The starting design is a 124-residue nanobody set against a helical surface of the tail assembly chaperone from Kitasatospora cheerisanensis KCTC 2395.

Target sequence: MTNTPVSLAGLMQEAEQTYTGLPIELRAGGTATLLNPVMLDDETREHAVELMAALDAADGTSIGDQVDAVRTALVSVADDQDAVHEEIRDWPVPALLLVLQHYMKAVQLGEASSSSS

Starting nanobody: QVQLVESGGGLVQAGDSLTLSCAASGRIPSDGVLGWFRQHPGKEREFVASILIVFGITYYADSVKGRFTISRDDVKNMVYLQMNSLKPEDTAVYYCAARLYYRPPRRAENYDYWGQGTQVTVSS

The predicted pose of the binder on its target:
């Protein structure tokens, strides 16, 4: 138990572990992260939230447009958007849908993640 | 790979309407972004409007919202800027721009391909 004052740097270090994202292994080497929307800057977050909401409402679109929409939304949340685009642009449909599913679980602000640890 | 050619600029009077067109040669993937920017005399290029191709979602600068409309013709590979209720403050060179995959659409540095620009002059 400490009465140490909170600092911006300390809080941001804690935020990176609290608002988890989804790491993506890059075939070119290294990793990139599909970030929790909370960790994005304000402009990027506004657009990413809008794109993710549009995926939920995408009734009646072609399967090709749905896949392109998923790719676009995943790139929008990346810490390195160019690297993630290069990695996922040729992923087959099952991989894109599964990575989206994993991402939504990792960033969900659900009851389980905010309760006890 | 992608060339953009604007047309439809000219001299008009305040209150008039004008439609700018941008023809794209080369493929712009559906996960790309198309936009219009403008440059006032002696100033930096500023955002006007953009469209996210696959979503059809549009964004506008506050100064043109309600007056300007961006639209796209997928078959003709064209993007349009309908400008209504033009003001002398809208006088600028207008540029069409493209990005072949998503980046935030309001920032000029996120666009890789640019047209030559078309002059719009609005006299009072």
């Amino acid at each position: 138990m400490t009465n140490t004052p909170v600092s911006l740097a300390g809080l941001m270090q804690e935020a990176e572990q609290t608002y988890t994202g989804l790491p993506i292994e890059l075939r070119a080497g290294g990793t990139a992260t599909l970030l929790n929307p909370v960790m994005l800057d304000d402009e990027t977050r506004e657009h990413a939230v809008e794109l993710m909401a549009a995926l939920d409402a995408a009734d009646g679109t072609s399967i090709g447009d749905q896949v392109d929409a998923v790719r676009t939304a995943l790139v929008s949340v990346a810490d390195d958007q160019d690297a993630v685009h290069e990695e996922i642009r040729d992923w087959p449909v099952p991989a894109l849908l599964l990575v989206l599913q994993h991402y939504m679980k990792a960033v969900q602000l659900g009851e389980a993640s905010s309760s006890s640890s | 790979q992608v060339q953009l050619v604007e047309s439809g600029g000219g001299l008009v009077q305040a209150g008039d309407s004008l439609t700018l067109s941008c023809a794209a040669s080369g493929r712009i993937p559906s996960d790309g972004v198309l936009g219009w920017f403008r440059q006032h005399p002696g100033k930096e290029r500023e955002f006007v409007a953009s469209i996210l191709i696959v979503f059809g979602i549009t964004y506008y600068a506050d100064s043109v919202k309600g007056r300007f409309t961006i639209s796209r013709d997928d078959v003709k590979n064209m993007v349009y800027l309908q400008m209504n209720s033009l003001k002398p403050e809208d006088t600028a060179v207008y540029y069409c721009a493209a990005r072949l995959y998503y980046r935030p659409p309001r920032r000029a540095e996120n666009y890789d391909y640019w047209g030559q620009g078309t002059q719009v002059t609005v006299s009072s």

All structures here are modeled, so every effect on binding is a prediction, not a measurement. Numbering runs sequentially along each chain, without an antibody scheme, and all mutations are in the binder.

In CDR2, Leu52, Val54 and Phe55 cover a largely nonpolar patch around target Leu51 and Ala69, while Ile57 and Tyr59 meet target Glu50. Ser30 in CDR1 hydrogen-bonds to target Asp68. CDR3 gathers Arg99, Tyr101 and Arg103 around target Asp82 and rests Tyr102 against target Leu51, Thr72, Val75 and Ser76.

## Positions 31, 103 and 106

The first variant changes aspartate 31 to glutamate, arginine 103 to lysine and arginine 106 to aspartate. Predicted affinity increases, making this the running best.

Asp31 only grazes the target, whereas the longer Glu31 forms a salt bridge with target Arg71, despite lying against the like-charged Asp68. Lys103 keeps the bridge to target Asp82 but loses a hydrogen bond to target Gln81. Asp106 replaces packing against target Glu43 with possible repulsion. The new bridge is a plausible benefit, though no mutation is isolated.

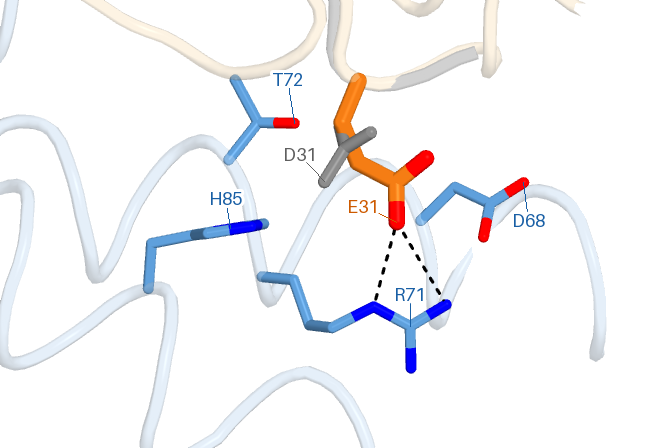
Aspartate 31 to glutamate, with the old side chain gray, the new one orange, and target Asp68, Arg71, Thr72 and His85 blue. Here and below, any dashes link polar atoms that lie close in one sampled model; the discussion ignores those that don't recur across predictions.

## Positions 52 and 59

Changing leucine 52 to isoleucine and tyrosine 59 to histidine increases predicted affinity, and both mutations carry forward.

Ile52 touches target Leu51, as leucine does. His59 retains the hydrogen bond to target Glu50 and adds one to target His47. A compact ring with two nitrogens may suit this polar spot, but either mutation could be responsible.

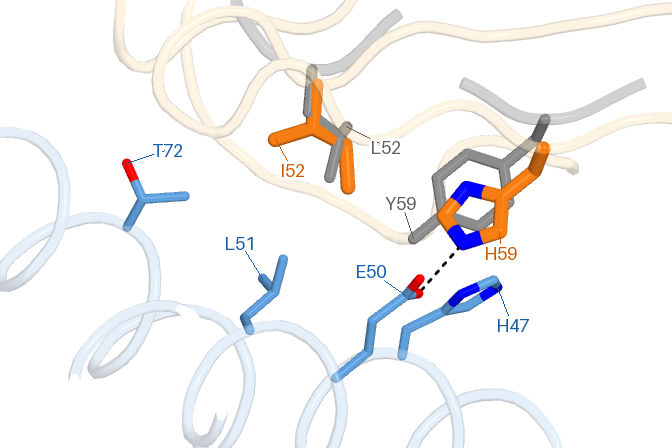
Tyrosine 59 to histidine and leucine 52 to isoleucine, with target His47, Glu50, Leu51 and Thr72.

## Positions 54, 57 and 106

This variant takes valine 54 to leucine, isoleucine 57 to serine and aspartate 106 to arginine. Predicted affinity decreases sharply, and the running best stands.

Beforehand, Val54 fits against target Asp68, Ala69 and Thr72, and Ile57 against target Glu50. The variant cannot be placed reliably, so disrupted CDR2 packing is only a guess.

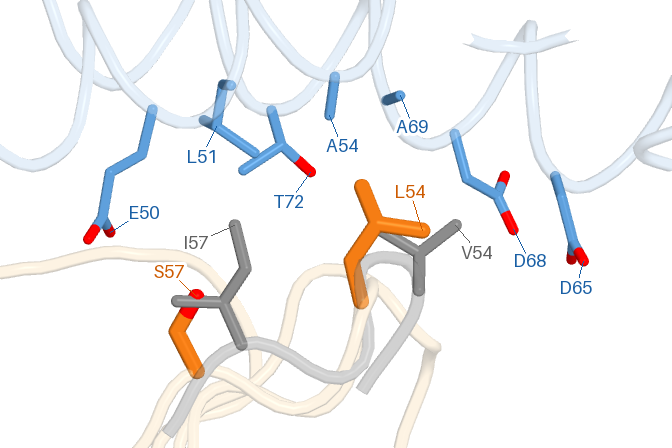
Valine 54 to leucine and isoleucine 57 to serine, with target residues including Glu50, Asp68, Ala69 and Thr72.

## Positions 59 and 106

With histidine 59 to tyrosine and aspartate 106 to proline, predicted affinity decreases steeply. Neither is kept.

Tyr59 bonds to the backbone of target His47 but loses the bond to target Glu50. CDR3 gains contacts with target His47, including through Pro106, while binder Val54 and Tyr102 both leave target Thr72. Proline's rigidity may reshape the loop at the expense of central packing.

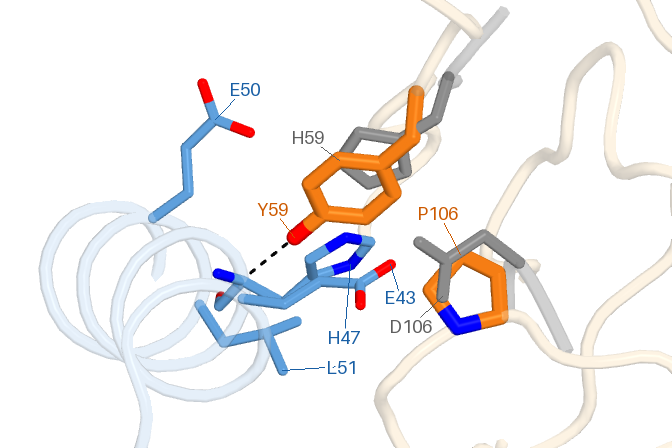
Histidine 59 to tyrosine and aspartate 106 to proline, with target Glu43, His47, Glu50 and Leu51.

## Position 104

A single mutation, proline 104 to leucine, increases predicted affinity and joins the running best.

Proline hardly reaches the target, while leucine lies against target Glu43 and His47. Its longer nonpolar side chain probably covers unused surface, outweighing the contact that binder Tyr102 loses with target Val75.

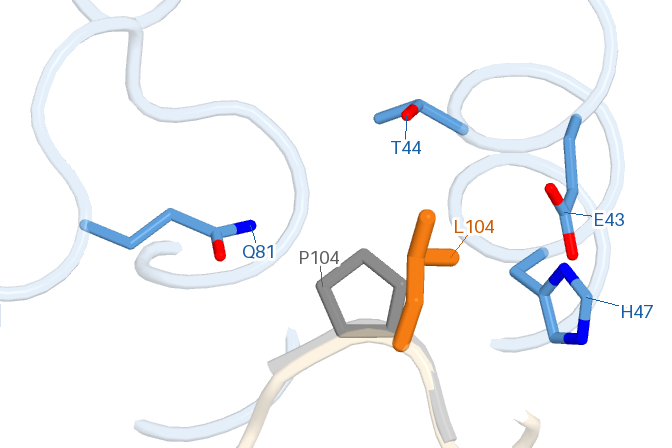
Proline 104 to leucine, with target Glu43, Thr44, His47 and Gln81.

## Positions 55, 104 and 107

Next come phenylalanine 55 to isoleucine, leucine 104 to isoleucine and arginine 107 to aspartate. The decrease in predicted affinity is large, and the variant is dropped.

Phe55 spans target Leu51, Ala54, Leu55, Ala69 and Thr72, of which the smaller Ile55 reaches only the alanines. Ile104 trades target Glu43 for Thr44, and Asp107 forfeits arginine's salt bridge to target Glu43. Binder His59 also loses its bond to target Glu50. Thinner packing and lost polar contacts may both contribute.

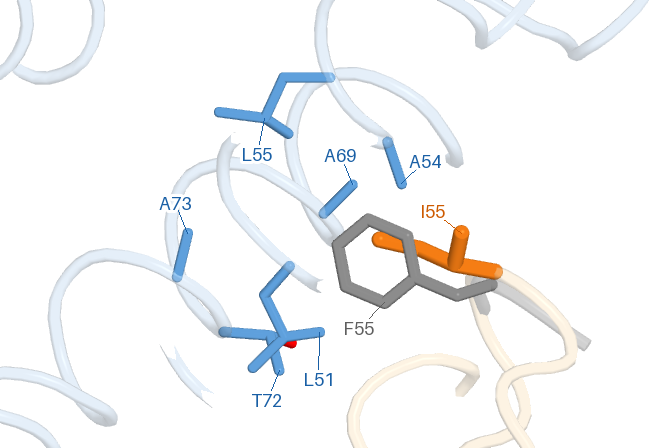
Phenylalanine 55 to isoleucine, with target Leu51, Ala54, Leu55, Ala69, Thr72 and Ala73.

## Position 30

Mutating serine 30 to glutamine leaves predicted affinity about the same, so serine stays.

Glutamine still touches target Asp68 but lacks serine's hydrogen bond, suggesting that this bond is dispensable.

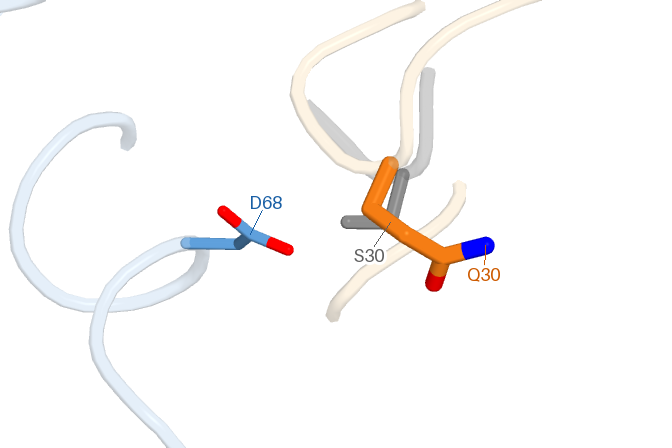
Serine 30 to glutamine, beside target Asp68.

## Positions 56 and 100

This variant pairs glycine 56 to arginine with leucine 100 to serine. Predicted affinity is essentially unchanged, and neither is adopted.

Neither position holds a stable contact with the target before or after, which probably explains the tolerance.

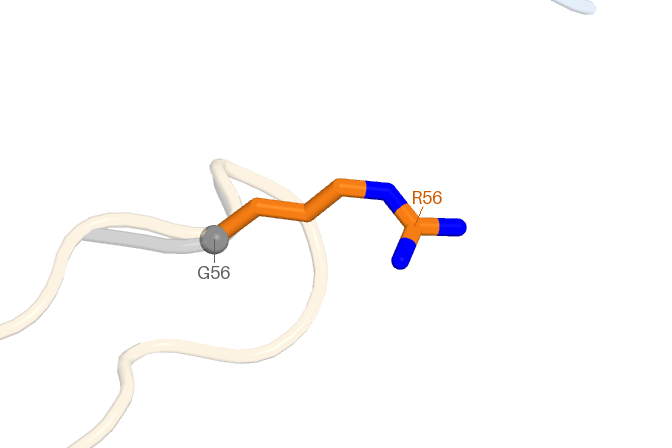
Glycine 56 to arginine, with no target residue near enough to draw.

## Positions 56 and 99

When glycine 56 to arginine accompanies arginine 99 to isoleucine, predicted affinity holds roughly steady. The running best remains.

Arg56 again finds no partner, and Ile99 gives up a salt bridge to target Asp82. Binder Tyr101 and Lys103 also engage that aspartate, perhaps making Arg99 redundant.

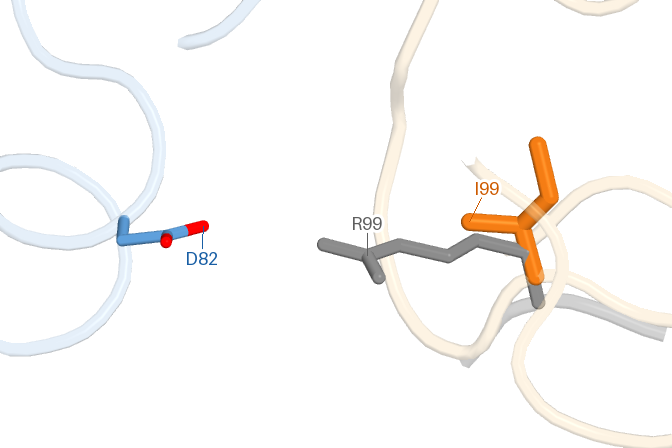
Arginine 99 to isoleucine, beside target Asp82.

## Positions 31, 104 and 106

Here the mutations are glutamate 31 to aspartate, leucine 104 to proline and aspartate 106 to arginine. Predicted affinity decreases, and none carries forward.

Asp31 still bridges to target Arg71 but loses glutamate's packing, and Pro104 gives up leucine's hold on target Glu43 and His47. These losses apparently outweigh replacing the like charge near target Glu43 with an arginine contact.

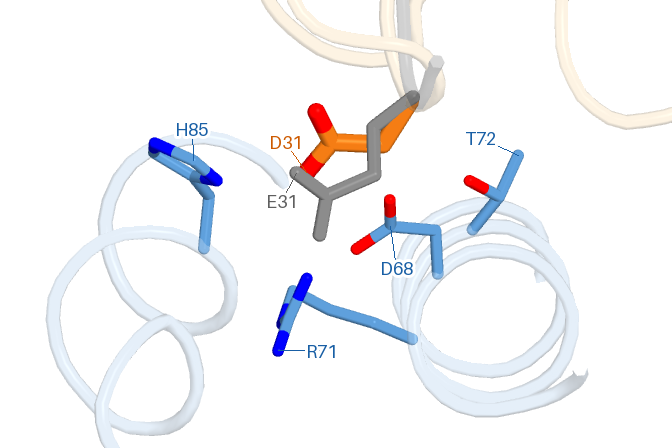
Glutamate 31 to aspartate, with target Asp68, Arg71, Thr72 and His85.

## Position 54

Changing valine 54 to isoleucine decreases predicted affinity, so valine is retained.

Isoleucine keeps valine's partners and adds target Asp65, so the contacts do not explain the result. The site may simply prefer a smaller side chain.

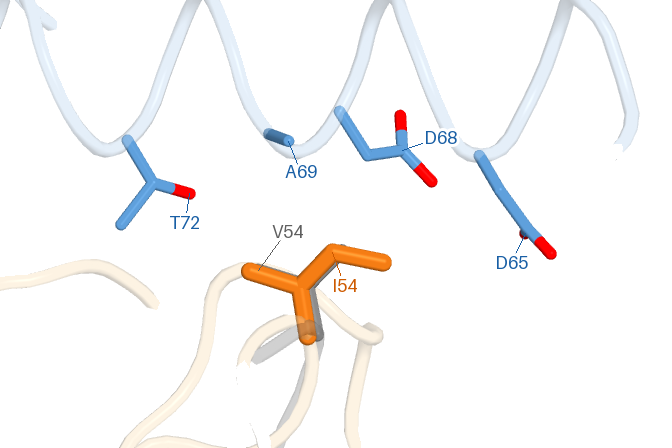
Valine 54 to isoleucine, with target Asp65, Asp68, Ala69 and Thr72.

## Positions 57 and 103

With isoleucine 57 to leucine and lysine 103 to asparagine, predicted affinity decreases. The variant is set aside.

Leu57 keeps contact with target Glu50 and adds target Leu51, but the short, neutral Asn103 loses the bridge to target Asp82. The missing charge is the likelier cause, although it is not tested alone.

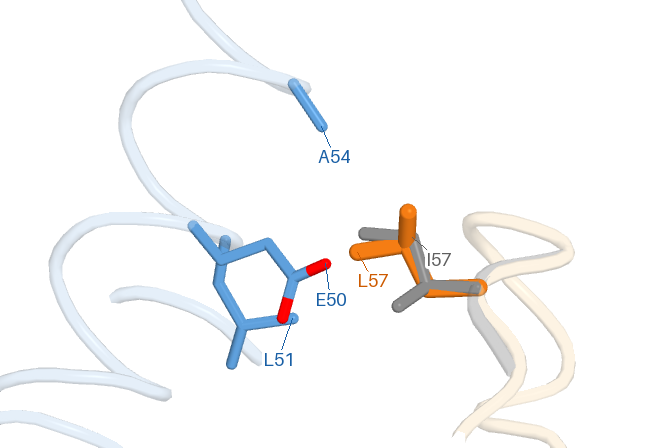
Isoleucine 57 to leucine, with target Glu50, Leu51 and Ala54.

## Positions 30, 31 and 57

This variant combines serine 30 to asparagine, glutamate 31 to leucine and isoleucine 57 to histidine. Predicted affinity decreases greatly, leaving the running best in place.

Leucine cannot reproduce Glu31's salt bridge to target Arg71, but with no trustworthy model of the complex, the cause stays unresolved.

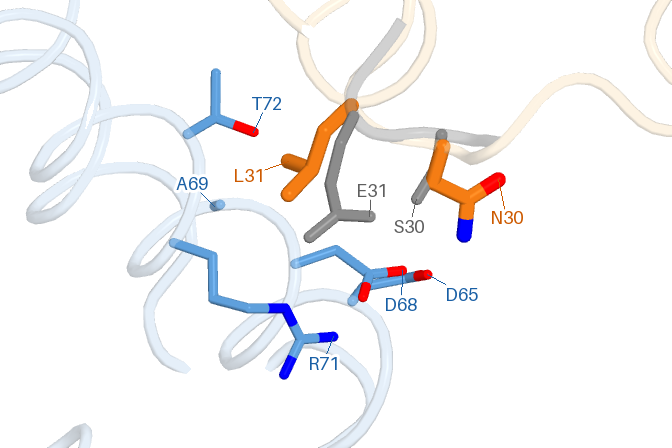
Glutamate 31 to leucine and serine 30 to asparagine, overlaid on the earlier design's pose near target residues including Asp68 and Arg71.

## Positions 59 and 104

Taking histidine 59 to tyrosine and leucine 104 to proline decreases predicted affinity. Both are discarded.

Tyr59 preserves the contact with target His47 and the bond to target Glu50, while Pro104 only brushes the surface. Losing leucine's packing could be explanation enough, given its benefit alone.

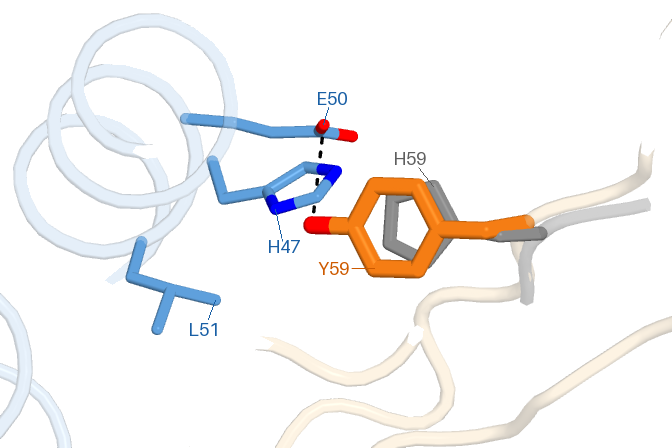
Histidine 59 to tyrosine, with target His47, Glu50 and Leu51.

## Positions 31 and 101

The mutations are glutamate 31 to arginine and tyrosine 101 to threonine. A large decrease in predicted affinity follows, and neither is kept.

No dependable pose emerges. Arg31 might repel target Arg71, and threonine is probably too short to replace Tyr101 against target Asp82 and His85.

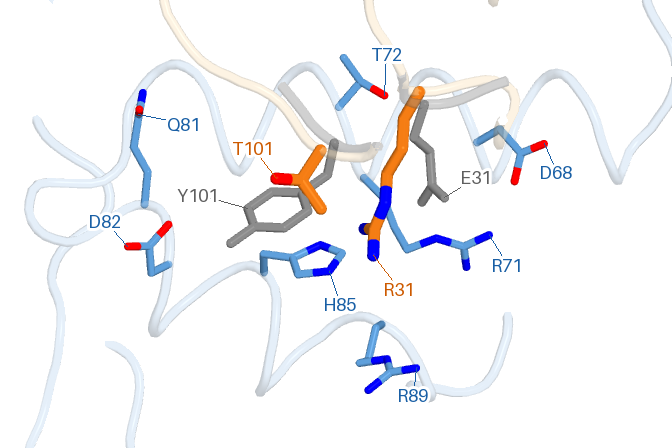
Glutamate 31 to arginine and tyrosine 101 to threonine, overlaid on the earlier design's pose near target residues including Arg71, Asp82 and His85.

## The resulting design

The overall best carries Glu31, Ile52, His59, Lys103, Leu104 and Asp106, and its predicted affinity is far above that of the start.

Final nanobody: QVQLVESGGGLVQAGDSLTLSCAASGRIPSEGVLGWFRQHPGKEREFVASIIIVFGITHYADSVKGRFTISRDDVKNMVYLQMNSLKPEDTAVYYCAARLYYKLPDRAENYDYWGQGTQVTVSS

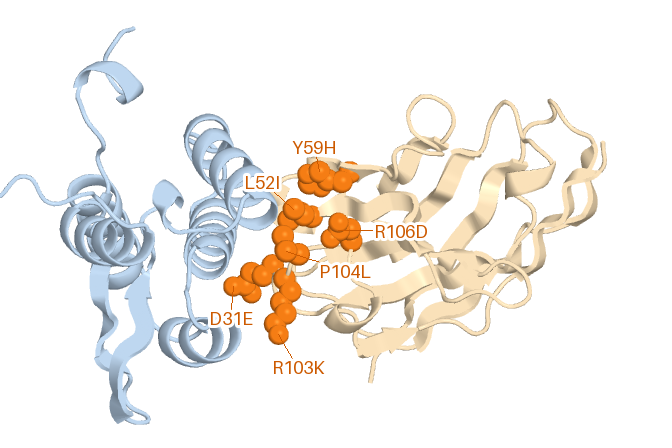
The final complex, with the target pale blue, the binder pale orange and side chains that differ from the start as orange spheres.

The predictions favor a nonpolar center, with aromatic Phe55 and Tyr102 over target Leu51 and Thr72 and a compact Val54 beside them. They also favor leucine at binder position 104, against target Glu43 and His47, the only gain traced to a single mutation.

Around that center, the favored design pairs binder Glu31 with target Arg71, His59 with target Glu50, Tyr101 and Lys103 with target Asp82, and Arg107 with target Glu43, although the evidence comes from combined mutations. Binder Asp106 remains despite its like-charged neighbor, and its own effect is unknown. Binder positions 30, 56, 99 and 100 tolerate the substitutions tried.

The predictions argue against enlarging Val54 or returning to proline at 104 and, less certainly, against shrinking Phe55 or Tyr101, making Ile57 polar, or removing or reversing the charges at 31, 103 and 107.